The starting design is an antibody Fv set against the PUA domain of rat 60S ribosome subunit biogenesis protein NIP7 homolog. Residues are numbered sequentially along each chain.

Target: KYKVWIKPGAEQSFLYGNHVLKSGLGRITENTSQYQGVVVYSMADVPLGFGVAAKSTQDCRKVDPMAIVVFHQADIG

Starting design: VH: QVQLQQSGAELVKPGASVKLSCKASGYTFTADSMYWVKQRPGQGLEWIGEILPLFGKTNFNEKFKSKATLTVDKSSSTAYMQLSSLTSEDSAVYYCTRGALFSYWGQGTLVTVSA VL: DIQMTQSPASLSVSVGETVTITCRASENISNGLAWYQQKQGKSPQLLVYAVSRLKDGVPSRFSGSGSGTQYSLKINSLQSEDFGSYYCQHNLKKSTTFGGGTKLEIK

Computed backbone of the complex, before any changes:
Amino acid sequence: KYKVWIKPGAEQSFLYGNHVLKSGLGRITENTSQYQGVVVYSMADVPLGFGVAAKSTQDCRKVDPMAIVVFHQADIG
Amino acid sequence: QVQLQQSGAELVKPGASVKLSCKASGYTFTADSMYWVKQRPGQGLEWIGEILPLFGKTNFNEKFKSKATLTVDKSSSTAYMQLSSLTSEDSAVYYCTRGALFSYWGQGTLVTVSA
Amino acid sequence: DIQMTQSPASLSVSVGETVTITCRASENISNGLAWYQQKQGKSPQLLVYAVSRLKDGVPSRFSGSGSGTQYSLKINSLQSEDFGSYYCQHNLKKSTTFGGGTKLEIK
């Protein structure tokens, strides 16, 4: 139900096990709560793995580009 | 404003253990990651490991896996690193640093291992 | 593990000169490269991330470049406050490591 889409430039980093930074965030589902489990997708709707929202949907709009927005949990790589 | 306040210098004997602390303030402790870095006098930087305060999950540099133990106390927003079986090679300044790009650093804790 | 080989180990230069520090990775690090400055007696500070992005507040005389396994930090028109040590770092999660460092001394 809760999803995060990451930009092309962030895909390889996520697949190496890195957390998703604000600068790599493409889209996030509305009303995603902080610490909510999320499925991580590319902007082409390819599932890449899953993680935990480090920030809520609203907070993702306010944080600086270097802030973590999703903690990496697992990926297809 | 983000601050990482580290515990004071330690003078310890070989074979002992030491537990260093890093108290975080100015941000939500569980909403970020914490890293530890070693720097020997006049030497470069070595990454020790990461802890995610939300879960207590750790990821280590293999070199330090048997040397360092990372923990957190969420209620006090404090990260800890215990170093065991100390030798002279462990004499260094130890930093905690916050965030994926090591954007905020503590002031460092000097550990001196001396007979 | 990804090895980061940094050169030179030390360098003596005059104010106003241009300096280039290089960093070579043992494998492709996909632009996951950062640079840190450490002044004597201080904690390291992030200078450049994602190869070429300056952290806010960093003077434009600093620039990063490179790709694949070869990366550089350039300081144009060196200022007296620029002396200290510089470290490259890959920030891919497999095995984040630092280069051996470059000590920059002002003549």
């Amino acid at each position: 139900k809760y999803k995060v889409w990451i930009k092309p430039g962030a895909e390889q980093s996520f697949l190496y096990g890195n957390h998703v930074l604000k600068s790599g965030l493409g889209r996030i589902t509305e009303n995603t709560s902080q610490y909510q489990g999320v499925v991580v997708y590319s902007m082409a709707d390819v599932p890449l793995g899953f993680g935990v929202a480090a920030k809520s949907t609203q907070d993702c709009r306010k944080v600086d580009p270097m802030a973590i927005v999703v903690f990496h949990q697992a990926d297809i790589g | 404003q983000v601050q990482l306040q580290q515990s004071g210098a330690e003078l310890v004997k070989p074979g002992a253990s030491v537990k260093l602390s890093c108290k975080a303030s100015g941000y939500t402790f569980t909403a970020d990651s914490m890293y530890w870095v070693k720097q020997r006098p006049g030497q470069g930087l070595e990454w020790i490991g990461e802890i995610l305060p939300l879960f207590g999950k750790t990821n280590f540099n293999e070199k330090f896996k048997s040397k360092a133990t990372l923990t957190v106390d969420k209620s006090s927003s404090t990260a800890y690193m215990q170093l065991s079986s100390l030798t002279s090679e462990d004499s260094a300044v130890y930093y905690c640093t916050r965030g994926a790009l090591f954007s905020y650093w503590g002031q460092g804790t000097l550990v001196t291992v001396s007979a | 593990d990804i090895q980061m080989t940094q050169s030179p180990a030390s360098l003596s230069v005059s104010v106003g000169e241009t300096v280039t520090i290089t960093c070579r990775a043992s494998e492709n690090i996909s632009n996951g490269l950062a640079w840190y400055q450490q002044k004597q007696g201080k904690s390291p500070q992030l200078l450049v991330y994602a190869v070429s992005r300056l952290k806010d507040g960093v003077p434009s005389r600093f620039s990063g470049s490179g790709s694949g396994t070869q990366y550089s930090l350039k300081i144009n028109s060196l200022q007296s406050e620029d002396f200290g040590s510089y470290y490259c770092q890959h920030n891919l999660k497999k095995s984040t490591t630092f280069g051996g460092g470059t000590k920059l001394e002002i003549k």

Heavy-chain CDR-H1 and CDR-H2 lie against the target's His19, Tyr35, Lys55 and Phe71, while CDR-H3 meets its Leu21, Met66 and Ile68. The light chain reaches target Gln12, Tyr16 and Met66. All structures and binding outcomes here are computed and would need testing by experiment.

The first design, heavy-chain F55G, removes a ring that rests on target Val52 and Gln73. It ranks far worse than the start, which remains the reference for comparison. No reliable pose emerges, perhaps because glycine gives up that packing and loosens the loop.

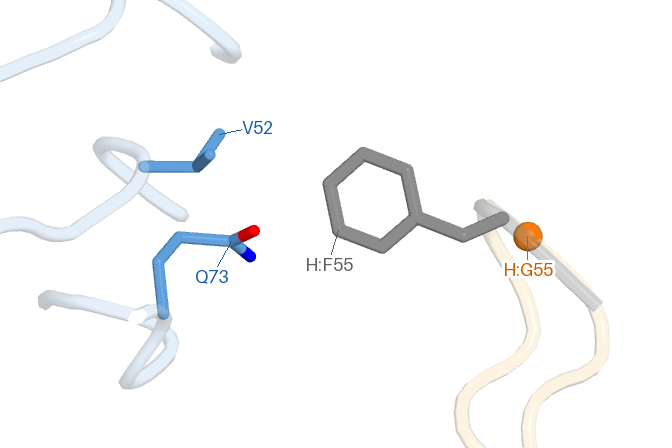
Heavy-chain F55G beside target Val52 and Gln73, with the old side chain gray, the new one orange and target residues blue. Throughout, dashed lines are the polar contacts of just the one model drawn; a bond that most other predictions lack is treated as absent in the text.

The next design combines heavy-chain L54A with light-chain Y49T and K94T. The leucine lies against target Tyr35 and Phe71, the tyrosine covers Met66, and the lysine only grazes Tyr16. Predicted binding is much weaker. The pose is uncertain, and although lost hydrophobic packing is a plausible cause, no single replacement can be blamed.

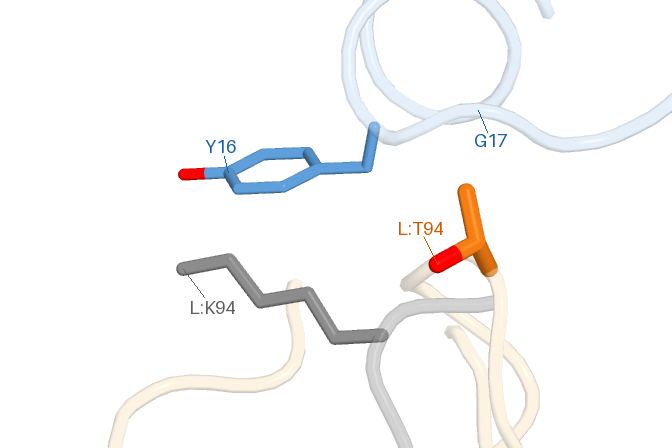
Light-chain K94T with target Tyr16 and Gly17.

Heavy-chain A31M lengthens a residue whose backbone hydrogen-bonds to target Lys55. The result is a large predicted loss. The Fv cannot be placed with confidence, which suggests that this position suits a small side chain.

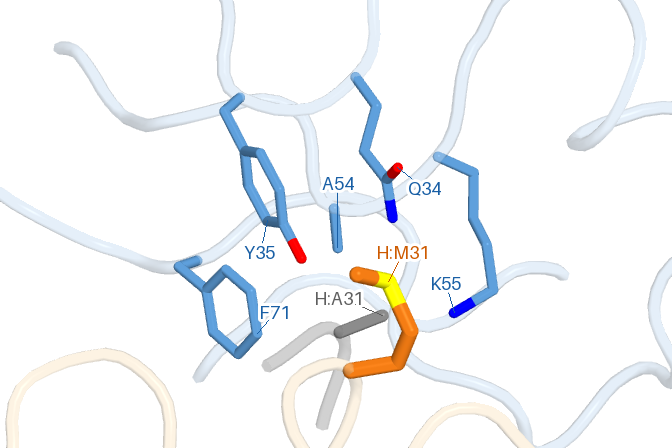
Heavy-chain A31M among target Gln34, Tyr35, Ala54, Lys55 and Phe71.

Light-chain G32Y puts a ring in CDR-L1, where glycine makes no lasting target contact. Predicted affinity rises, and this design becomes the reference. The tyrosine hydrogen-bonds to the backbone of target Gly9 and packs against Ser13, while light-chain Lys94 gains a hydrogen bond to the target's Gly17 backbone. The ring probably spans an empty gap, delivering its hydroxyl to the helix.

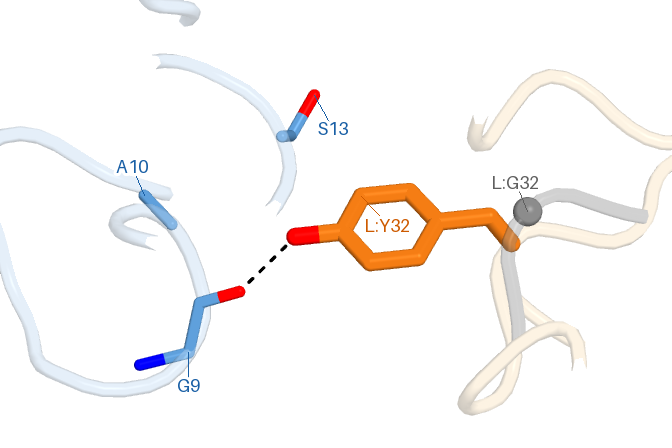
Light-chain G32Y beside target Gly9, Ala10 and Ser13.

Heavy-chain D32S, F55Y and A100I are then made together. In the reference, the aspartate brushes target Ile68 and Phe71, the phenylalanine leans on Gln73, and the alanine meets Ile68. This is a much poorer predicted binder. With no dependable pose, the contacts cannot show which replacement is responsible.

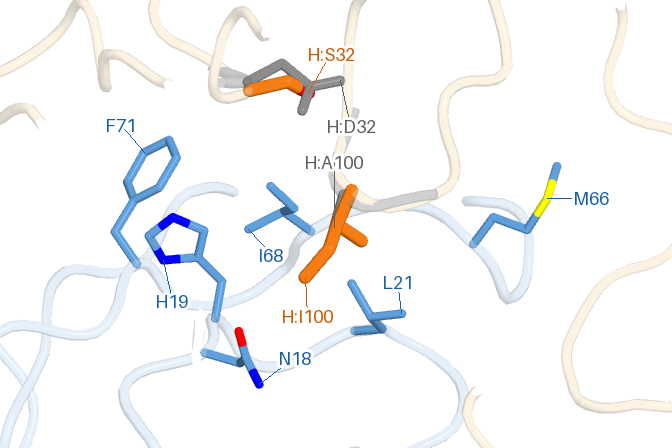
Heavy-chain A100I and D32S, laid onto the earlier design's pose, near target Asn18, His19, Leu21, Met66, Ile68 and Phe71.

Heavy-chain A31W returns to the alanine whose backbone bonds to target Lys55. The design ranks far worse. Tryptophan keeps that bond and packs on target Gln34 and Lys55, and new contacts form elsewhere, but heavy-chain Phe55 leaves target Gln73. As with methionine, bulk here may disturb how the Fv sits, at a cost that extra contacts do not repay.

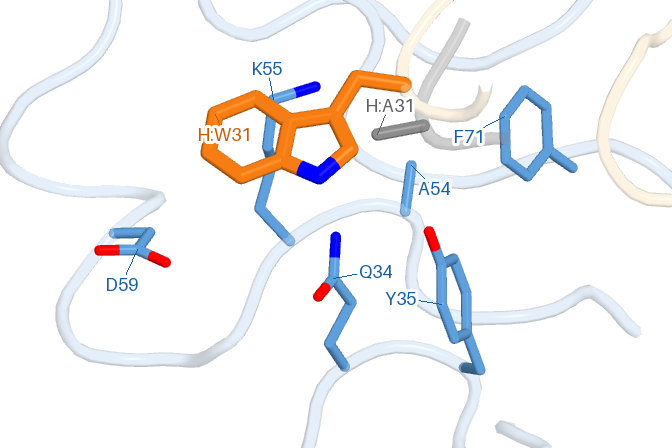
Heavy-chain A31W among target Gln34, Tyr35, Ala54, Lys55, Asp59 and Phe71.

Light-chain Y32S shortens the side chain that reaches target Gly9 and Ser13. Predicted affinity falls. Serine holds no stable contact, and light-chain Leu92 slips off target Gln12, although light-chain Asn91 gains a backbone hydrogen bond to target Asn18. A hydroxyl evidently needs the reach of the ring to be useful here.

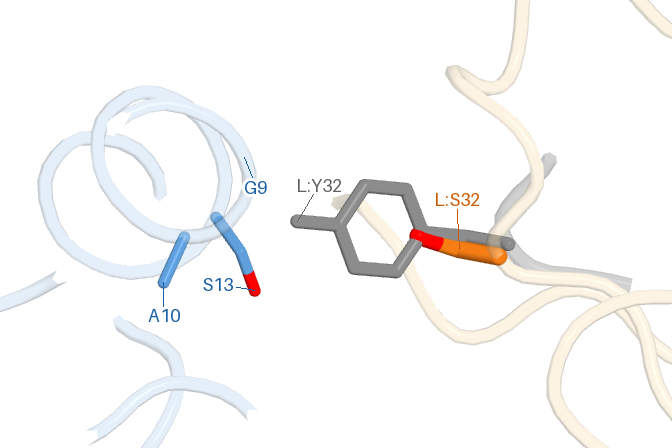
Light-chain Y32S beside target Gly9, Ala10 and Ser13.

In CDR-H3, heavy-chain S103Q replaces a serine that scarcely reaches target Met66. Predicted binding is stronger, making this the new reference. Glutamine packs against Met66 and hydrogen-bonds to its backbone. Its length likely allows both, since the methylenes offer nonpolar surface and the amide offers a polar partner.

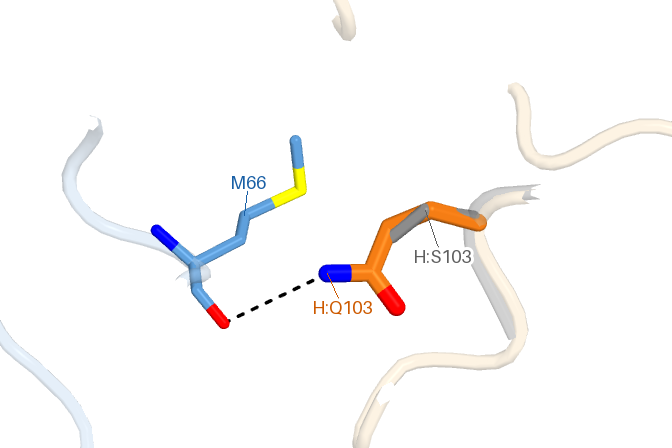
Heavy-chain S103Q with target Met66.

Heavy-chain D32N exchanges an acid for an amide at a position just skimming target Ile68 and Phe71. Predicted affinity falls sharply. No trustworthy pose is found, and those faint contacts do not explain the effect. The negative charge may matter, either for loop shape or for attraction to nearby target Lys55, which would also fit the design containing D32S.

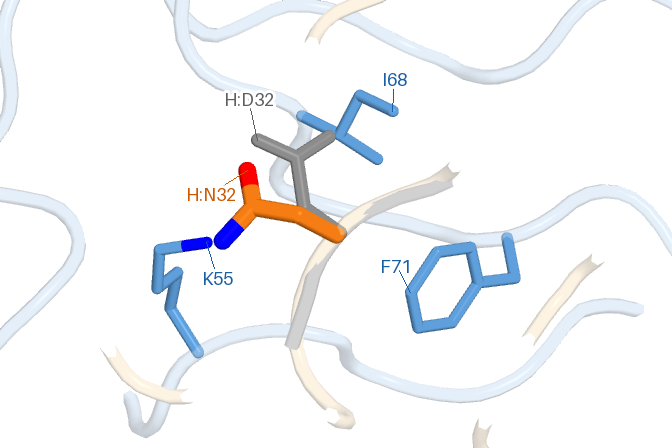
Heavy-chain D32N near target Lys55, Ile68 and Phe71.

Another design joins heavy-chain T30S and A31R to light-chain Y49M. The threonine hydrogen-bonds to target Tyr35, the alanine backbone bonds to Lys55, and the tyrosine rests on Met66. Together they bring a large predicted loss. Those interactions all survive, and arginine packs on target Gln34 and Lys55 and forms a salt bridge with Asp59. However, it also sets a positive charge beside Lys55, and heavy-chain Gln103 loses its packing on target Met66. Repulsion and bulk at heavy-chain position 31 are plausible causes, though neither is isolated.

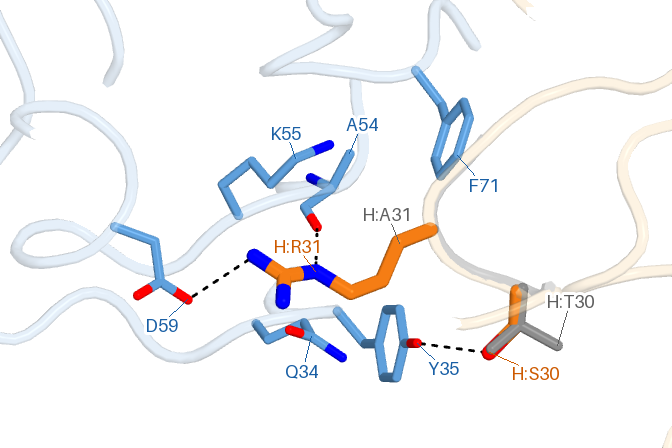
Heavy-chain A31R and T30S among target Gln34, Tyr35, Ala54, Lys55, Asp59 and Phe71.

Heavy-chain T30I changes only the threonine that hydrogen-bonds to target Tyr35. It ranks worse. Isoleucine packs against the tyrosine but has no hydroxyl, so nonpolar contact seems an inadequate substitute for the bond.

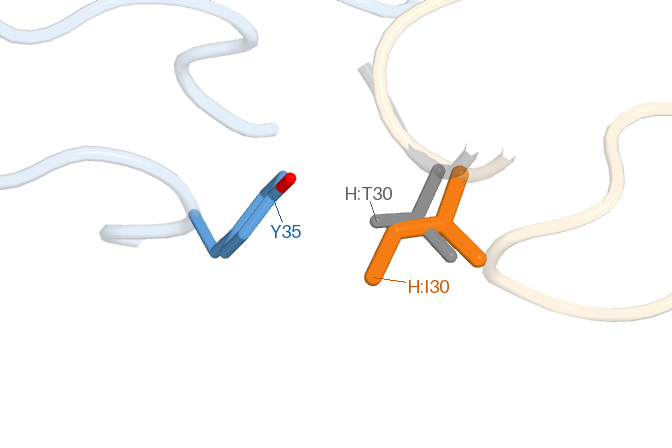
Heavy-chain T30I with target Tyr35.

Heavy-chain S33A and A100Q come next, with light-chain K55R. The serine lightly touches target His19, Ile68 and Phe71, the alanine sits on Ile68, and the lysine grazes Met66. The combination is a better predicted binder and becomes the reference. The glutamine hydrogen-bonds to the backbone of target His19 and packs against His19, Leu21 and Ile68, while the other two new residues remain marginal. Heavy-chain Phe55 also gains packing on target Phe71, and light-chain Lys94 a hydrogen bond to target His19. Glutamine is the likeliest contributor, but its effect is not separated from the others.

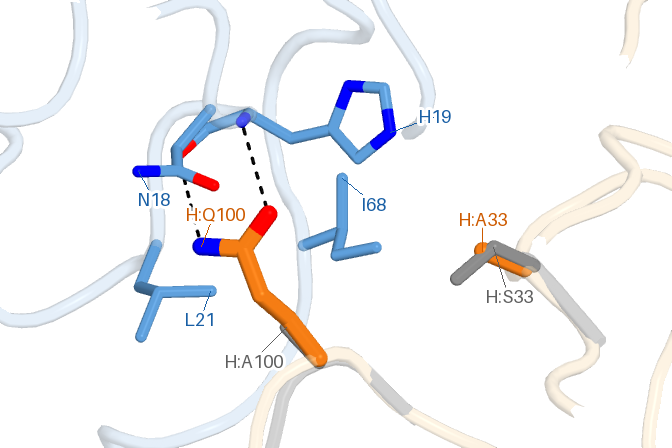
Heavy-chain A100Q and S33A near target Asn18, His19, Leu21 and Ile68.

Heavy-chain Q100Y puts a ring in place of that glutamine, which bonds to the target's His19 backbone and touches Leu21 and Ile68. Predicted binding is far weaker. Tyrosine still meets Leu21 and Ile68 but trades His19 for contact and a hydrogen bond with Asn18, and heavy-chain Leu101 comes off target Leu21. The rigid ring probably fits this space less well than a flexible amide side chain.

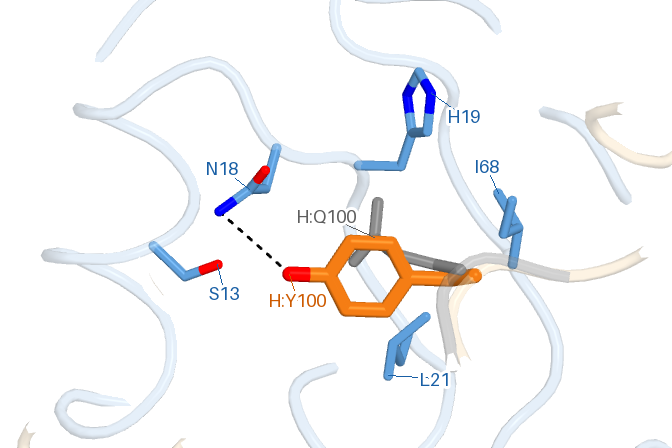
Heavy-chain Q100Y among target Ser13, Asn18, His19, Leu21 and Ile68.

Heavy-chain L101Y and Q103V are combined with light-chain N91S. The leucine packs on target Leu21 and Met66, the glutamine touches Met66 and bonds to its backbone, and the asparagine lies at the edge of Asn18. This design ranks much worse. Tyrosine and valine preserve the packing, and the serine's backbone bonds to target Asn18, but valine cannot keep the Met66 hydrogen bond. That may account for part of the predicted loss.

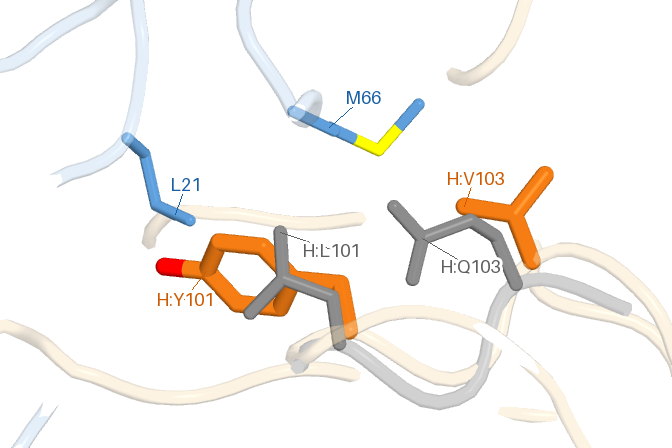
Heavy-chain L101Y and Q103V with target Leu21 and Met66.

Heavy-chain E50R, L54V and L101V alter a glutamate that hydrogen-bonds to target His19, a leucine on Tyr35 and Phe71, and a leucine on Leu21 and Met66. Predicted affinity falls steeply. Arginine bonds to target Asn18 and the Gly17 backbone instead of His19. Heavy-chain Val54 keeps its partners, but Val101 no longer reaches target Leu21. Heavy-chain Phe55 also loses target Phe71 and Gln73, and heavy-chain Gln103 its bond to target Met66. Charge reversal and shorter side chains may together shift the interface.

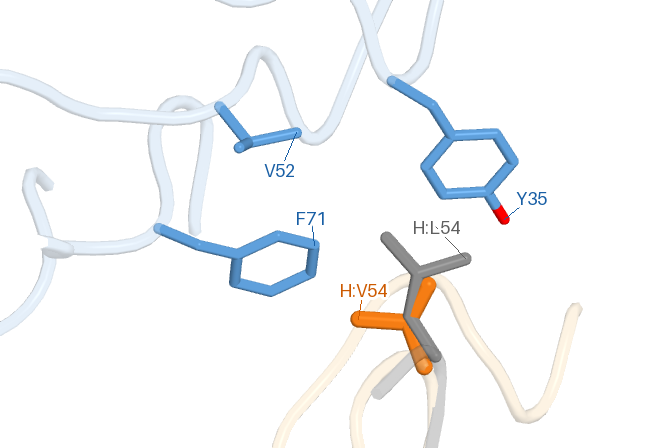
Heavy-chain L54V near target Tyr35, Val52 and Phe71.

The best design carries heavy-chain S33A, A100Q and S103Q with light-chain G32Y and K55R. It ranks far better than the start, and its interface is modelled with confidence.

Final design: VH: QVQLQQSGAELVKPGASVKLSCKASGYTFTADAMYWVKQRPGQGLEWIGEILPLFGKTNFNEKFKSKATLTVDKSSSTAYMQLSSLTSEDSAVYYCTRGQLFQYWGQGTLVTVSA VL: DIQMTQSPASLSVSVGETVTITCRASENISNYLAWYQQKQGKSPQLLVYAVSRLRDGVPSRFSGSGSGTQYSLKINSLQSEDFGSYYCQHNLKKSTTFGGGTKLEIK

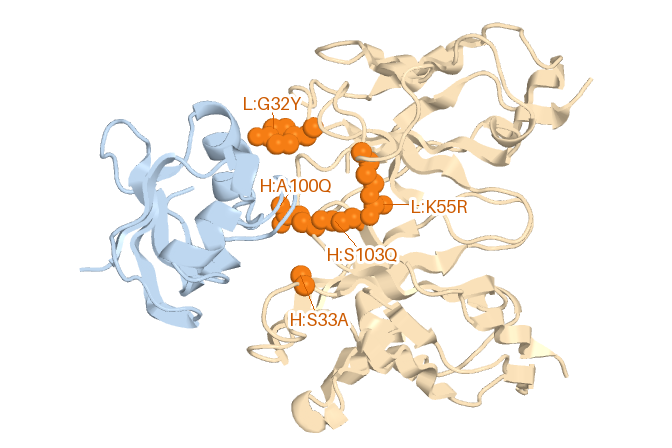
The whole final complex, with the target pale blue, the binder pale orange and side chains that differ from the start as orange spheres.

For this target, the predictions favor side chains that both pack and reach exposed backbone: light-chain Tyr32 toward target Gly9, heavy-chain Gln100 toward target His19, and heavy-chain Gln103 toward target Met66. They favor keeping hydrophobic heavy-chain Leu52, Leu54 and Phe55 around target Phe71, and heavy-chain Leu101 across target Leu21 and Met66. In CDR-H1, the preferred pattern is a hydroxyl at position 30 for target Tyr35, a small residue at 31 and aspartate at 32. The best model also retains heavy-chain Glu50 at target His19 and light-chain residues 92 to 94 along target Tyr16 to His19, though these are not tested singly. The replacements to avoid are glycine at heavy-chain 55, bulk at heavy-chain 31, tyrosine at heavy-chain 100 and a short side chain at light-chain 32. Added contacts alone do not ensure a predicted gain, especially when established ones are displaced.